# Editing an antibody Fv against a Capnocytophaga lipocalin-like protein

The target is a lipocalin-like domain-containing protein from Capnocytophaga: MKKTILLLVAIFAMVACGKSDDKGDGGSSSGKFNPPNWIQGKWLNKSAGGNIGYEFAKNDICIIANATTLCYGSGVNADFITNVKEESTDKVYKVSFTVSGTTMKSYEFTKVSDKTITSNEHPGMILTKQ

The starting binder is an antibody Fv, made of a VH and a VL chain: VH: EVQLVQSGAEVKKPGESLKISCKGSGYSFTNYWIGWVRQMPGKGLEWMGIIEPVEDATRYSPSFQGQVTISADKSITTAYLQWSSLKASDTAMYYCARELTGKPWGYAYWGQGTLVTVSS VL: DIVMTQTPLSSPVTLGQPASISCRSSQSLLDSNGNTYLSWLQQRPGQPPRLLIYKASTRFSGVPDRFSGSGAGTDFTLKISRVEAEDVGVYYCMQSLRMPITFGGGTKVEIK

Structure prediction before any mutation:
């Protein structure tokens, strides 16, 4: 167990070495996430009798349910997040991460138009930029 | 109305186990993280740890790591703080608190506190 | 750990006079999105803490406007413009930018 944990720590050290590629503008509070510019903003489906959706910021991913927003990359919440992997194109944003070392989250967002996206978590639902 | 209601005061002896509770109501329990805060008699506030109640994801202050267990039962909207073996130095007031929003801007709602007294 | 240092430790005040409480953090509480993770709590005698101010300067709902917060980066101030009898208690600053969440040592406000 301890040796397996040390190997995972070594993997994190290799990721930390990758930080040198972000020279010049890395703040001390650099976020865990880097959503592409086209997805940044708030995206909702309002036809469900309430608001369901997502908010993306420079370094944050948030889940929206009506008046409630849970942001994985905000303040102390980010300390729960490990193993972040992101892939993005001009039409697709994929992100996966582990919550508290146990639970894998995996999201895929697809651009439908300049104002609409879909999410793998809500098949068939269109989310509209606010 | 958001409420956090804690279990009643406890008088225990060193070496005994204890589990105290914090029941949330008036909000969607799984949408907010719950923290636990200790206040020793006549002293300030100390953050003990936090739980995300959907996945039971926990993080502890280094000062409390391995000394307590934080857990939750979302089916009854209740968070717990537990000791396997109490010490006299565990004598304190214990609060649960809920963050204001889904962002950790501050603890907006607090339980009434559970006084734990541990004496031989 | 982010260390939170409060001054003064005790603030005896004549009713109706102002009170000012300082909090300094060992590192900036600002994140990369421009948010500040500093809040102020009031603890009246025999009561749990109560949120007064969050995001350094935003009053929580139901908090009287005689309470105001200011500051940025590492230096923060809570002001009570006119202290009332109900303001007696201990005031804490709190940071929630990084784990562990940490509090200032507290400032006791009491009527002279």
């Amino acid at each position: 167990m301890k040796k397996t944990i040390l190997l995972l720590v070594a993997i994190f050290a290799m990721v930390a070495c990758g930080k040198s590629d972000d020279k010049g503008d890395g703040g001390s509070s650099s976020g865990k996430f880097n959503p592409p510019n086209w997805i940044q903003g708030k995206w909702l489906n309002k036809s469900a009798g309430g608001n369901i959706g997502y908010e993306f910021a420079k370094n944050d991913i948030c889940i929206i349910a009506n008046a409630t927003t849970l942001c994985y990359g905000s303040g102390v919440n980010a300390d729960f997040i490990t193993n972040v992997k992101e892939e993005s194109t001009d039409k697709v944003y994929k992100v996966s991460f582990t919550v508290s070392g146990t639970t894998m989250k995996s999201y895929e967002f697809t651009k439908v138009s300049d104002k609409t996206i879909t999410s793998n978590e809500h098949p068939g639902m269109i989310l509209t930029k606010q | 109305e958001v409420q956090l209601v804690q279990s009643g005061a406890e008088v225990k002896k060193p070496g005994e186990s204890l589990k105290i509770s914090c029941k949330g109501s008036g909000y969607s329990f799984t949408n907010y993280w719950i923290g636990w805060v200790r206040q020793m008699p006549g002293k300030g506030l100390e953050w003990m740890g936090i739980i995300e109640p959907v996945e039971d994801a926990t993080r502890y202050s280094p000062s409390f790591q391995g000394q307590v267990t934080i857990s939750a039962d979302k089916s009854i909207t209740t968070a717990y703080l537990q000791w396997s073996s109490l010490k006299a130095s565990d004598t304190a007031m214990y609060y649960c608190a809920r963050e204001l929003t889904g962002k950790p801007w501050g603890y907006a709602y607090w339980g009434q506190g559970t006084l734990v007294t541990v004496s031989s | 750990d982010i260390v939170m240092t409060q001054t003064p430790l005790s603030s005896p005040v004549t009713l109706g006079q102002p009170a000012s409480i300082s909090c300094r953090s060992s590192q900036s509480l600002l994140d990369s999105n421009g948010n500040t993770y500093l809040s102020w709590l009031q603890q009246r005698p025999g009561q749990p803490p109560r949120l007064l101010i969050y995001k350094a300067s935003t009053r929580f709902s139901g908090v009287p406007d005689r309470f105001s917060g200011s500051g940025a980066g590492t230096d923060f101030t809570l002001k009570i413009s006119r202290v009332e009898a109900e303001d007696v208690g201990v005031y804490y600053c709190m940071q929630s930018l990084r784990m562990p969440i940490t509090f200032g040592g507290g400032t006791k406000v009491e009527i002279k």

Residues are numbered sequentially along each chain, not by an antibody scheme. Nothing here is measured in a lab: both the structures and the effects of the edits are computed.

The site centres on target V76, N77, D79 and F80, which are helical. VL CDR3 meets V76, D79 and F80, while VH side chains also gather around F80. VH CDR3 bonds backbone to backbone with the target strand running from T68 to C71, and VH CDR1 rests on T68. Further out, VH CDR2 reaches target T103 and K105, and VL CDR1 meets a target loop at N59.

Each step edits the parent sequence, meaning the best design so far, and is compared with it.

## The VL loops at target V76 and N59

Step 1 changes L to F at position 97 of VL, and predicted binding is about the same. Both residues join this CDR3 position to target V76 through a backbone hydrogen bond. That bond does not involve the side chain, which probably explains the tolerance. The parent sequence keeps L97.

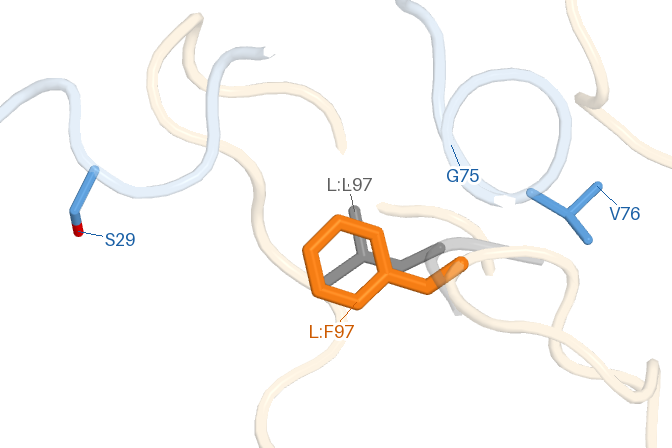
L to F at VL position 97 near target S29, G75 and V76, with the old side chain gray, the new one orange and target residues blue. In every panel, a dashed line is a polar contact in that particular model; the discussion ignores those that don't recur across predictions.

In step 2, N to H at position 33 of VL is expected to reduce affinity. The asparagine, in CDR1, only grazes target A57, K58, N59 and D60. The histidine variant cannot be placed reliably, so its contacts offer no explanation, and N33 stays.

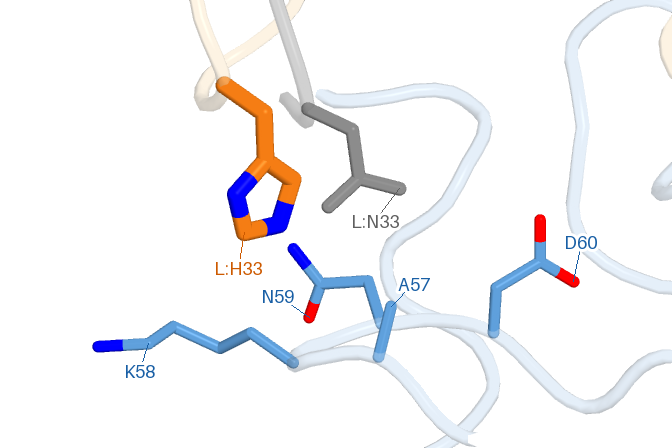
N to H at VL position 33, beside target A57, K58, N59 and D60.

## The target strand and neighbouring helix

Step 3 changes N to Y at position 31 of VH, and the variant is expected to be a stronger binder. In CDR1, the asparagine lies against target T68, whereas the tyrosine covers both T68 and A65. The larger ring plausibly buries more of the strand surface. Y31 enters the parent sequence.

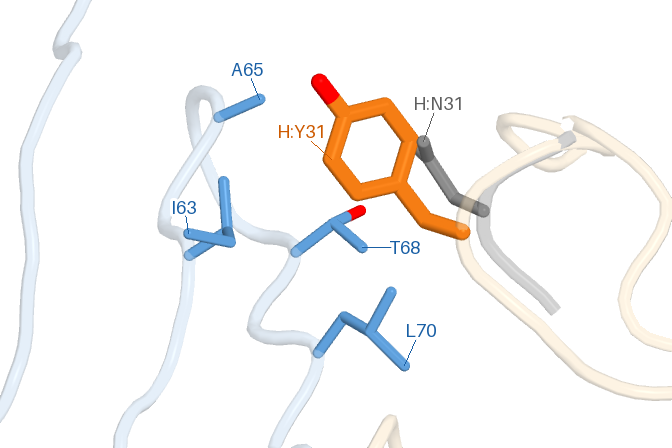
N to Y at VH position 31, with target I63, A65, T68 and L70.

Step 4 combines E to M at position 52 of VH with M to I at position 99 of VL, and predicted binding is much stronger. VH E52, in CDR2, has no lasting contact with the target, but M52 settles against target L70. VL I99 does what the methionine does, touching target V76, D79 and F80 and bonding to D79 through its backbone. The VH E55 backbone also gains a hydrogen bond to target T103.

Replacing a charge with a nonpolar side chain beside a leucine makes chemical sense, and the less flexible isoleucine might also suit the helix. Neither edit is tested alone, so the credit cannot be divided. Both are carried forward.

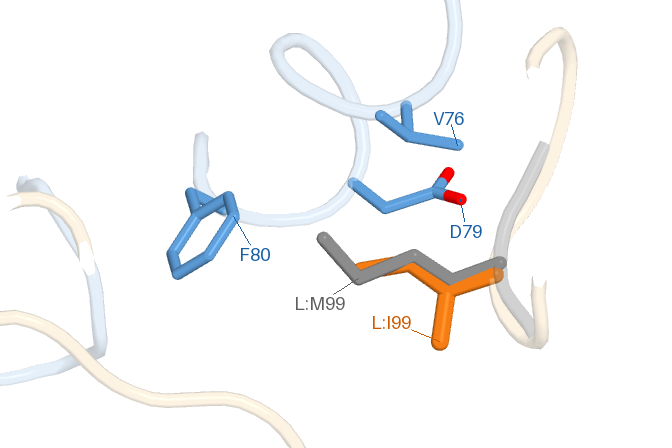
M to I at VL position 99, with target V76, D79 and F80 and the old binder laid onto the new pose.

In step 5, G to I at position 102 of VH is expected to reduce affinity sharply. This CDR3 glycine pairs its backbone with those of target T69 and C71 and also hydrogen-bonds to target N77. The isoleucine variant yields no trustworthy structure, but such a close backbone approach may leave little room for a branched side chain. G102 is retained.

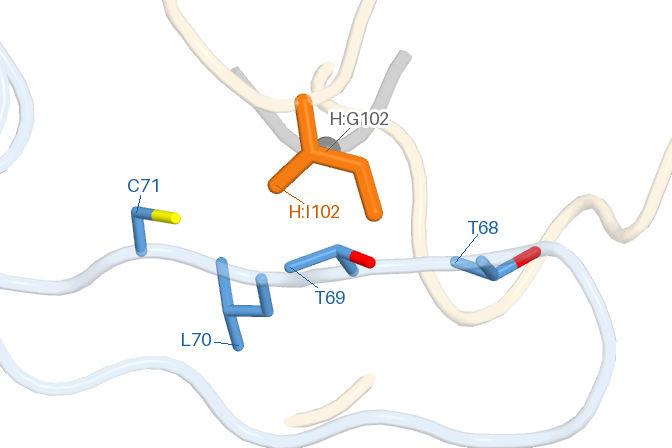
G to I at VH position 102, alongside target T68, T69, L70 and C71.

## VH CDR2 and CDR3

Step 6 changes A to N at position 57 of VH, and predicted binding is weaker. The alanine rests on target F80, and the asparagine keeps that contact while reaching target S100. However, VH M52 leaves target L70, and two backbone hydrogen bonds disappear: VH E55 to target T103, and VH T58 to target S100. The larger residue seems to shift CDR2, and the edit is dropped.

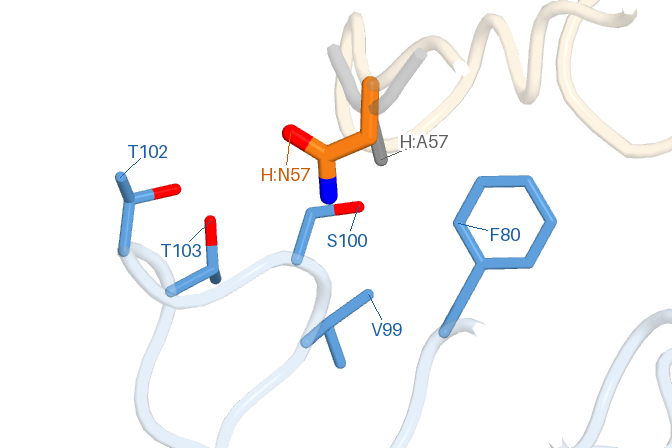
A to N at VH position 57, among target F80, V99, S100, T102 and T103.

With T to N at position 58 of VH, step 7 leaves predicted affinity about level. The threonine's backbone bond to target S100 gives way to faint contact with target F80 and S100, and the VH E55 bond to target T103 is lost too. Both bonds therefore look dispensable, making them unlikely to explain step 6 by themselves. The parent sequence is unchanged.

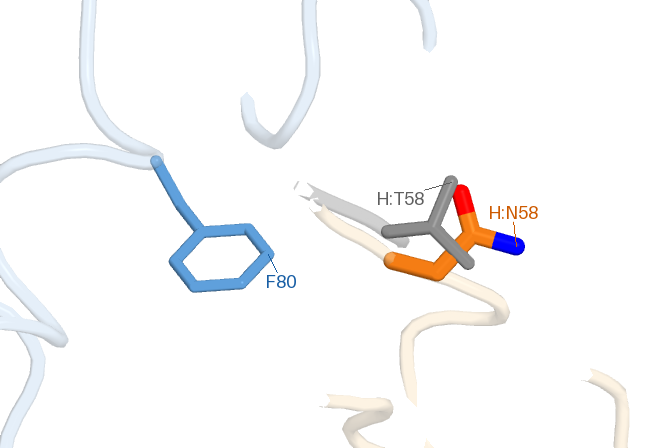
T to N at VH position 58, near target F80.

Step 8 makes two VH edits, E to W at position 55 and A to Y at position 57, and the result is expected to be a weaker binder. E55 forms a salt bridge with target K105, hydrogen-bonds to target Y72 and T103, and lies against V99 and K105. W55 trades the polar interactions for packing across target L70, Y72, V99 and K105. Y57 touches target S100 as well as F80, while VH T58 loses its bond to S100.

Two large rings may crowd this loop, though the pair cannot show which is responsible. Neither is kept.

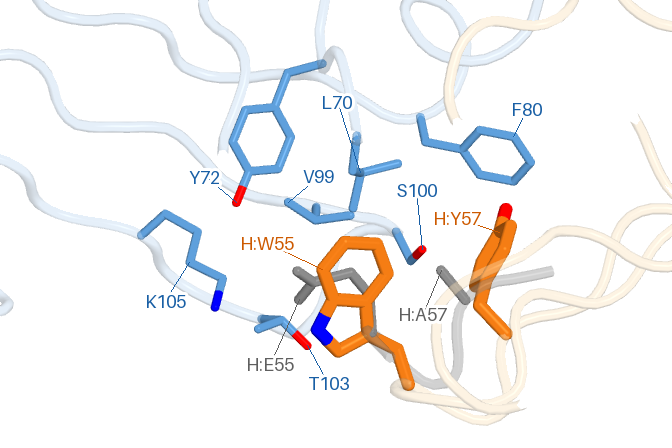
E to W at VH position 55 and A to Y at VH position 57, with target L70, Y72, F80, V99, S100 and K105.

Step 9 changes G to L at position 102 of VH, and predicted binding is far weaker. The leucine contacts target T68, T69 and L70 and preserves the bond to N77, but the backbone pairing with target T69 and C71 is gone. VH Y31 also loses target T68, and the VH E55 and T58 backbone bonds lapse. Together with step 5, this suggests that a bulky side chain here disrupts the fit of CDR3 along the strand, at a cost that new packing does not repay. The glycine stays.

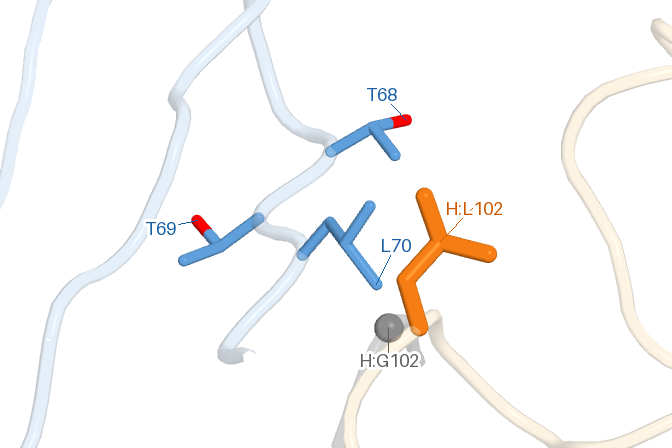
G to L at VH position 102, next to target T68, T69 and L70.

## The flanks at VL CDR1 and VH CDR2

In step 10, S to L at position 32 of VL is expected to have little effect on affinity. The serine hydrogen-bonds to target N59, whereas the leucine simply leans against it. Bonds from VL N33 to the target N59 backbone and from VH E55 to target T103 also go. Packing may offset these losses, or the bonds may be worth little because water can replace them. The edit is not adopted.

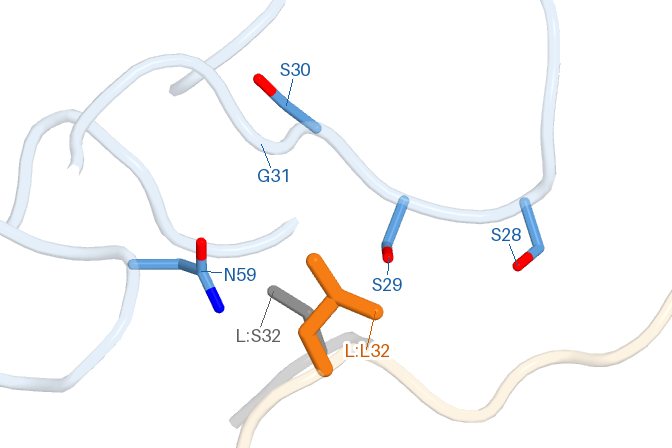
S to L at VL position 32, with target S28 through G31 and N59.

Step 11 changes A to K at position 57 of VH, which is expected to reduce affinity. The lysine gives up alanine's contact with target F80, instead touching target S100 and hydrogen-bonding to T102. VH M52 moves from target L70 to V99, and the VH E55 and T58 backbone bonds are lost. As with asparagine, a larger residue appears to make its own contacts at its neighbours' expense. A57 remains.

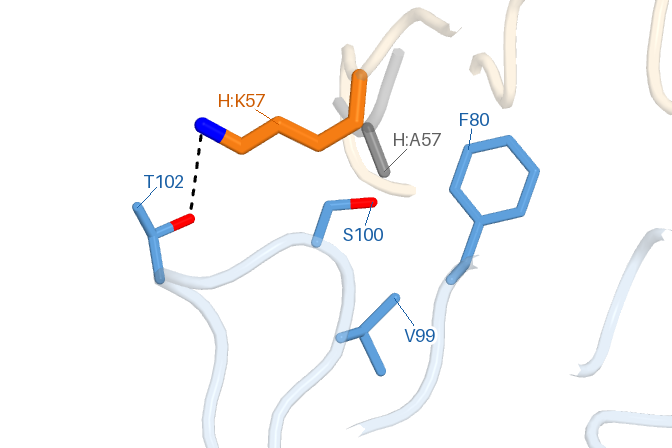
A to K at VH position 57, near target F80, V99, S100 and T102.

Step 12, E to M at position 55 of VH, leaves predicted binding much as it is. The methionine lies against target Y72 and V99 without glutamate's hydrogen bonds or its salt bridge to target K105, and VH T58 loses its bond to target S100. A charged group pays to shed water on binding, which may be why nonpolar contact serves about as well. The parent sequence keeps E55.

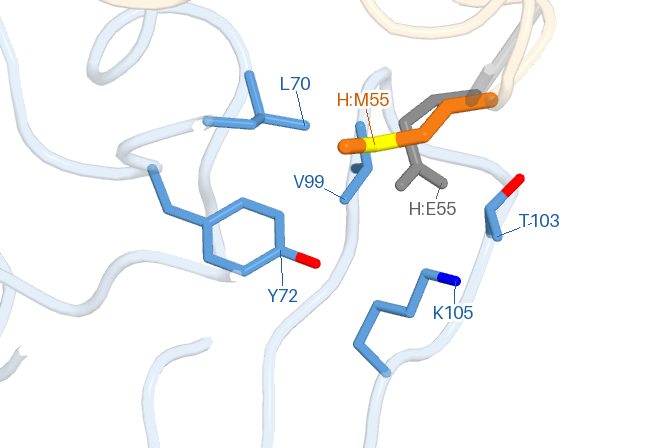
E to M at VH position 55, among target L70, Y72, V99, T103 and K105.

Step 13 pairs I to F at position 50 of VH with S to L at position 32 of VL, and predicted binding is weaker. VH I50 touches target F80, and F50 adds V76. VL L32 exchanges the hydrogen bond to target N59 for packing against target S30 and N59. Elsewhere, the backbone bond to target T69 passes from VH G102 to T101, VH R59 gains a bond to target S100, and the VH E55 and T58 backbone bonds go.

Because the VL edit alone is neutral in step 10, the phenylalanine is the likelier cause, perhaps by displacing nearby loops. A joint effect remains possible, and both edits are set aside.

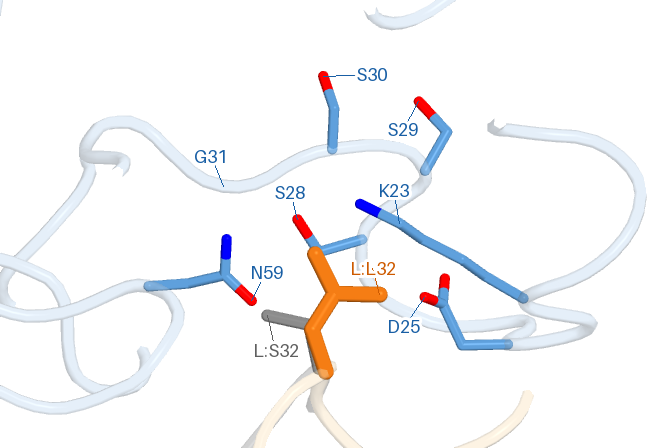
S to L at VL position 32, with nearby target residues including S29, S30, G31 and N59.

In step 14, S to T at position 32 of VL gives a similar predicted affinity. Threonine retains a hydroxyl and the bond to target N59, and adds contact with target S30, while the VH E55 bond to target T103 drops out. Serine, leucine and threonine all fare alike, suggesting an undemanding position. S32 stays.

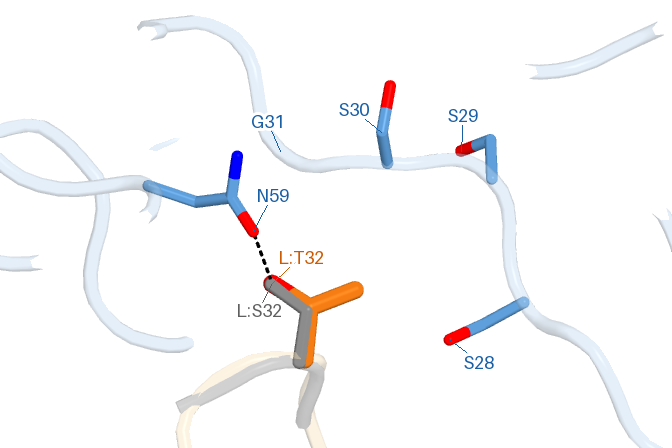
S to T at VL position 32, beside target S28 through G31 and N59.

## Around target V76, N77 and F80

Step 15 changes I to V at position 101 of VL, and predicted binding hardly moves. This CDR3 isoleucine sits against target V76, which the shorter valine only brushes, and the VH E55 bond to target T103 is again absent. Other residues, including VL I99, also cover V76 and may cushion the loss. The parent sequence retains I101.

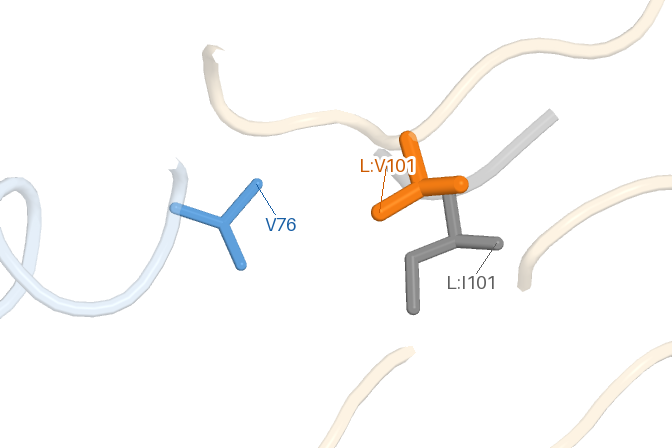
I to V at VL position 101, next to target V76.

In step 16, W to T at position 33 of VH is expected to enhance affinity. The CDR1 tryptophan spans target L70, N77 and F80, whereas the threonine scarcely reaches N77. Its neighbours make new contacts, though: VH M52 with target Y72 and N77, and VH Y31 with target I63. VH Y32 loses its hydrogen bond to target T68.

Removing the large ring plausibly lets the surrounding side chains fit more closely, so the benefit may depend on M52 and Y31 already being present. T33 joins the parent sequence.

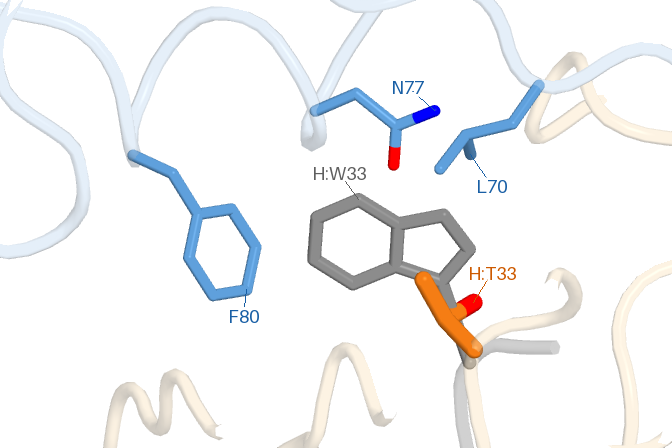
W to T at VH position 33, with target L70, N77 and F80.

Step 17 combines A to F at position 57 of VH with I to G at position 99 of VL, and the variant is expected to be a much weaker binder. VH F57 keeps the contact with target F80 and adds S100. VL G99 retains the backbone bond to target D79 but loses all of isoleucine's packing against V76, D79 and F80. VH Y31, M52 and E55 also lose their packing against target I63, Y72 and K105, respectively.

A gap over the helix and crowding in VH CDR2 are both plausible causes, and this step cannot separate them. Neither edit is carried forward.

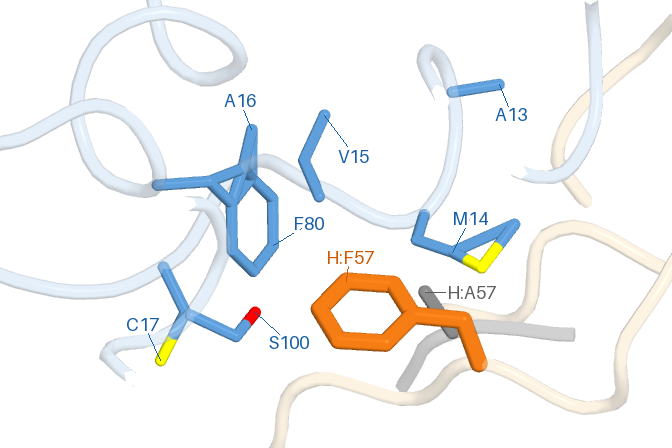
A to F at VH position 57, with target residues including F80 and S100 and the old binder laid onto the new pose.

## The whole interface

The best design of the series is: VH: EVQLVQSGAEVKKPGESLKISCKGSGYSFTYYTIGWVRQMPGKGLEWMGIIMPVEDATRYSPSFQGQVTISADKSITTAYLQWSSLKASDTAMYYCARELTGKPWGYAYWGQGTLVTVSS VL: DIVMTQTPLSSPVTLGQPASISCRSSQSLLDSNGNTYLSWLQQRPGQPPRLLIYKASTRFSGVPDRFSGSGAGTDFTLKISRVEAEDVGVYYCMQSLRIPITFGGGTKVEIK

It differs from the start by VH Y31, T33 and M52 and VL I99. Its interface is modelled with confidence, and its predicted binding is much stronger than that of the starting Fv.

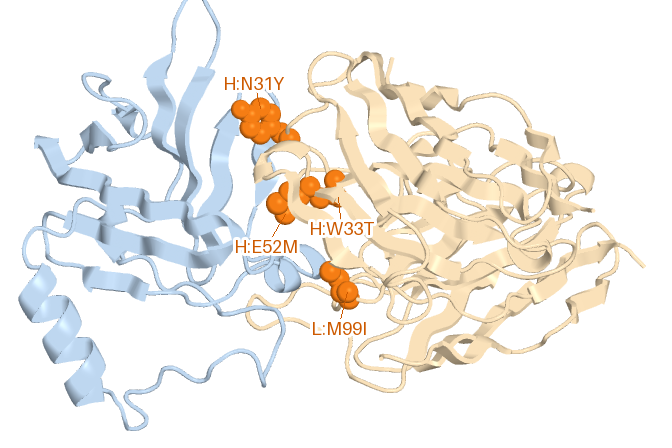
The whole final complex, with the target pale blue, the binder pale orange and the side chains that differ from the start as orange spheres.

The predictions favor a binder that lays its VH CDR3 backbone along target T69 and C71, with glycine at VH position 102, and covers the nearby nonpolar surface. An aromatic ring at VH position 31 suits target I63, A65 and T68. In the best combination, a flexible nonpolar residue at VH position 52 reaches target L70, Y72, N77 and F80, with a small neighbour at position 33, while a branched hydrophobic residue at VL position 99 covers target V76, D79 and F80.

There is more freedom at VL positions 32, 97 and 101 and VH positions 55 and 58, where the single edits tried are neutral. The predictions argue against bulk at VH position 102, anything larger than alanine among the residues tried at VH position 57, and histidine at VL position 33. Paired edits cast less certain doubt on phenylalanine at VH position 50 and glycine at VL position 99. Overall, they favor side chains that leave room for their neighbours to fit over those that merely add contacts of their own.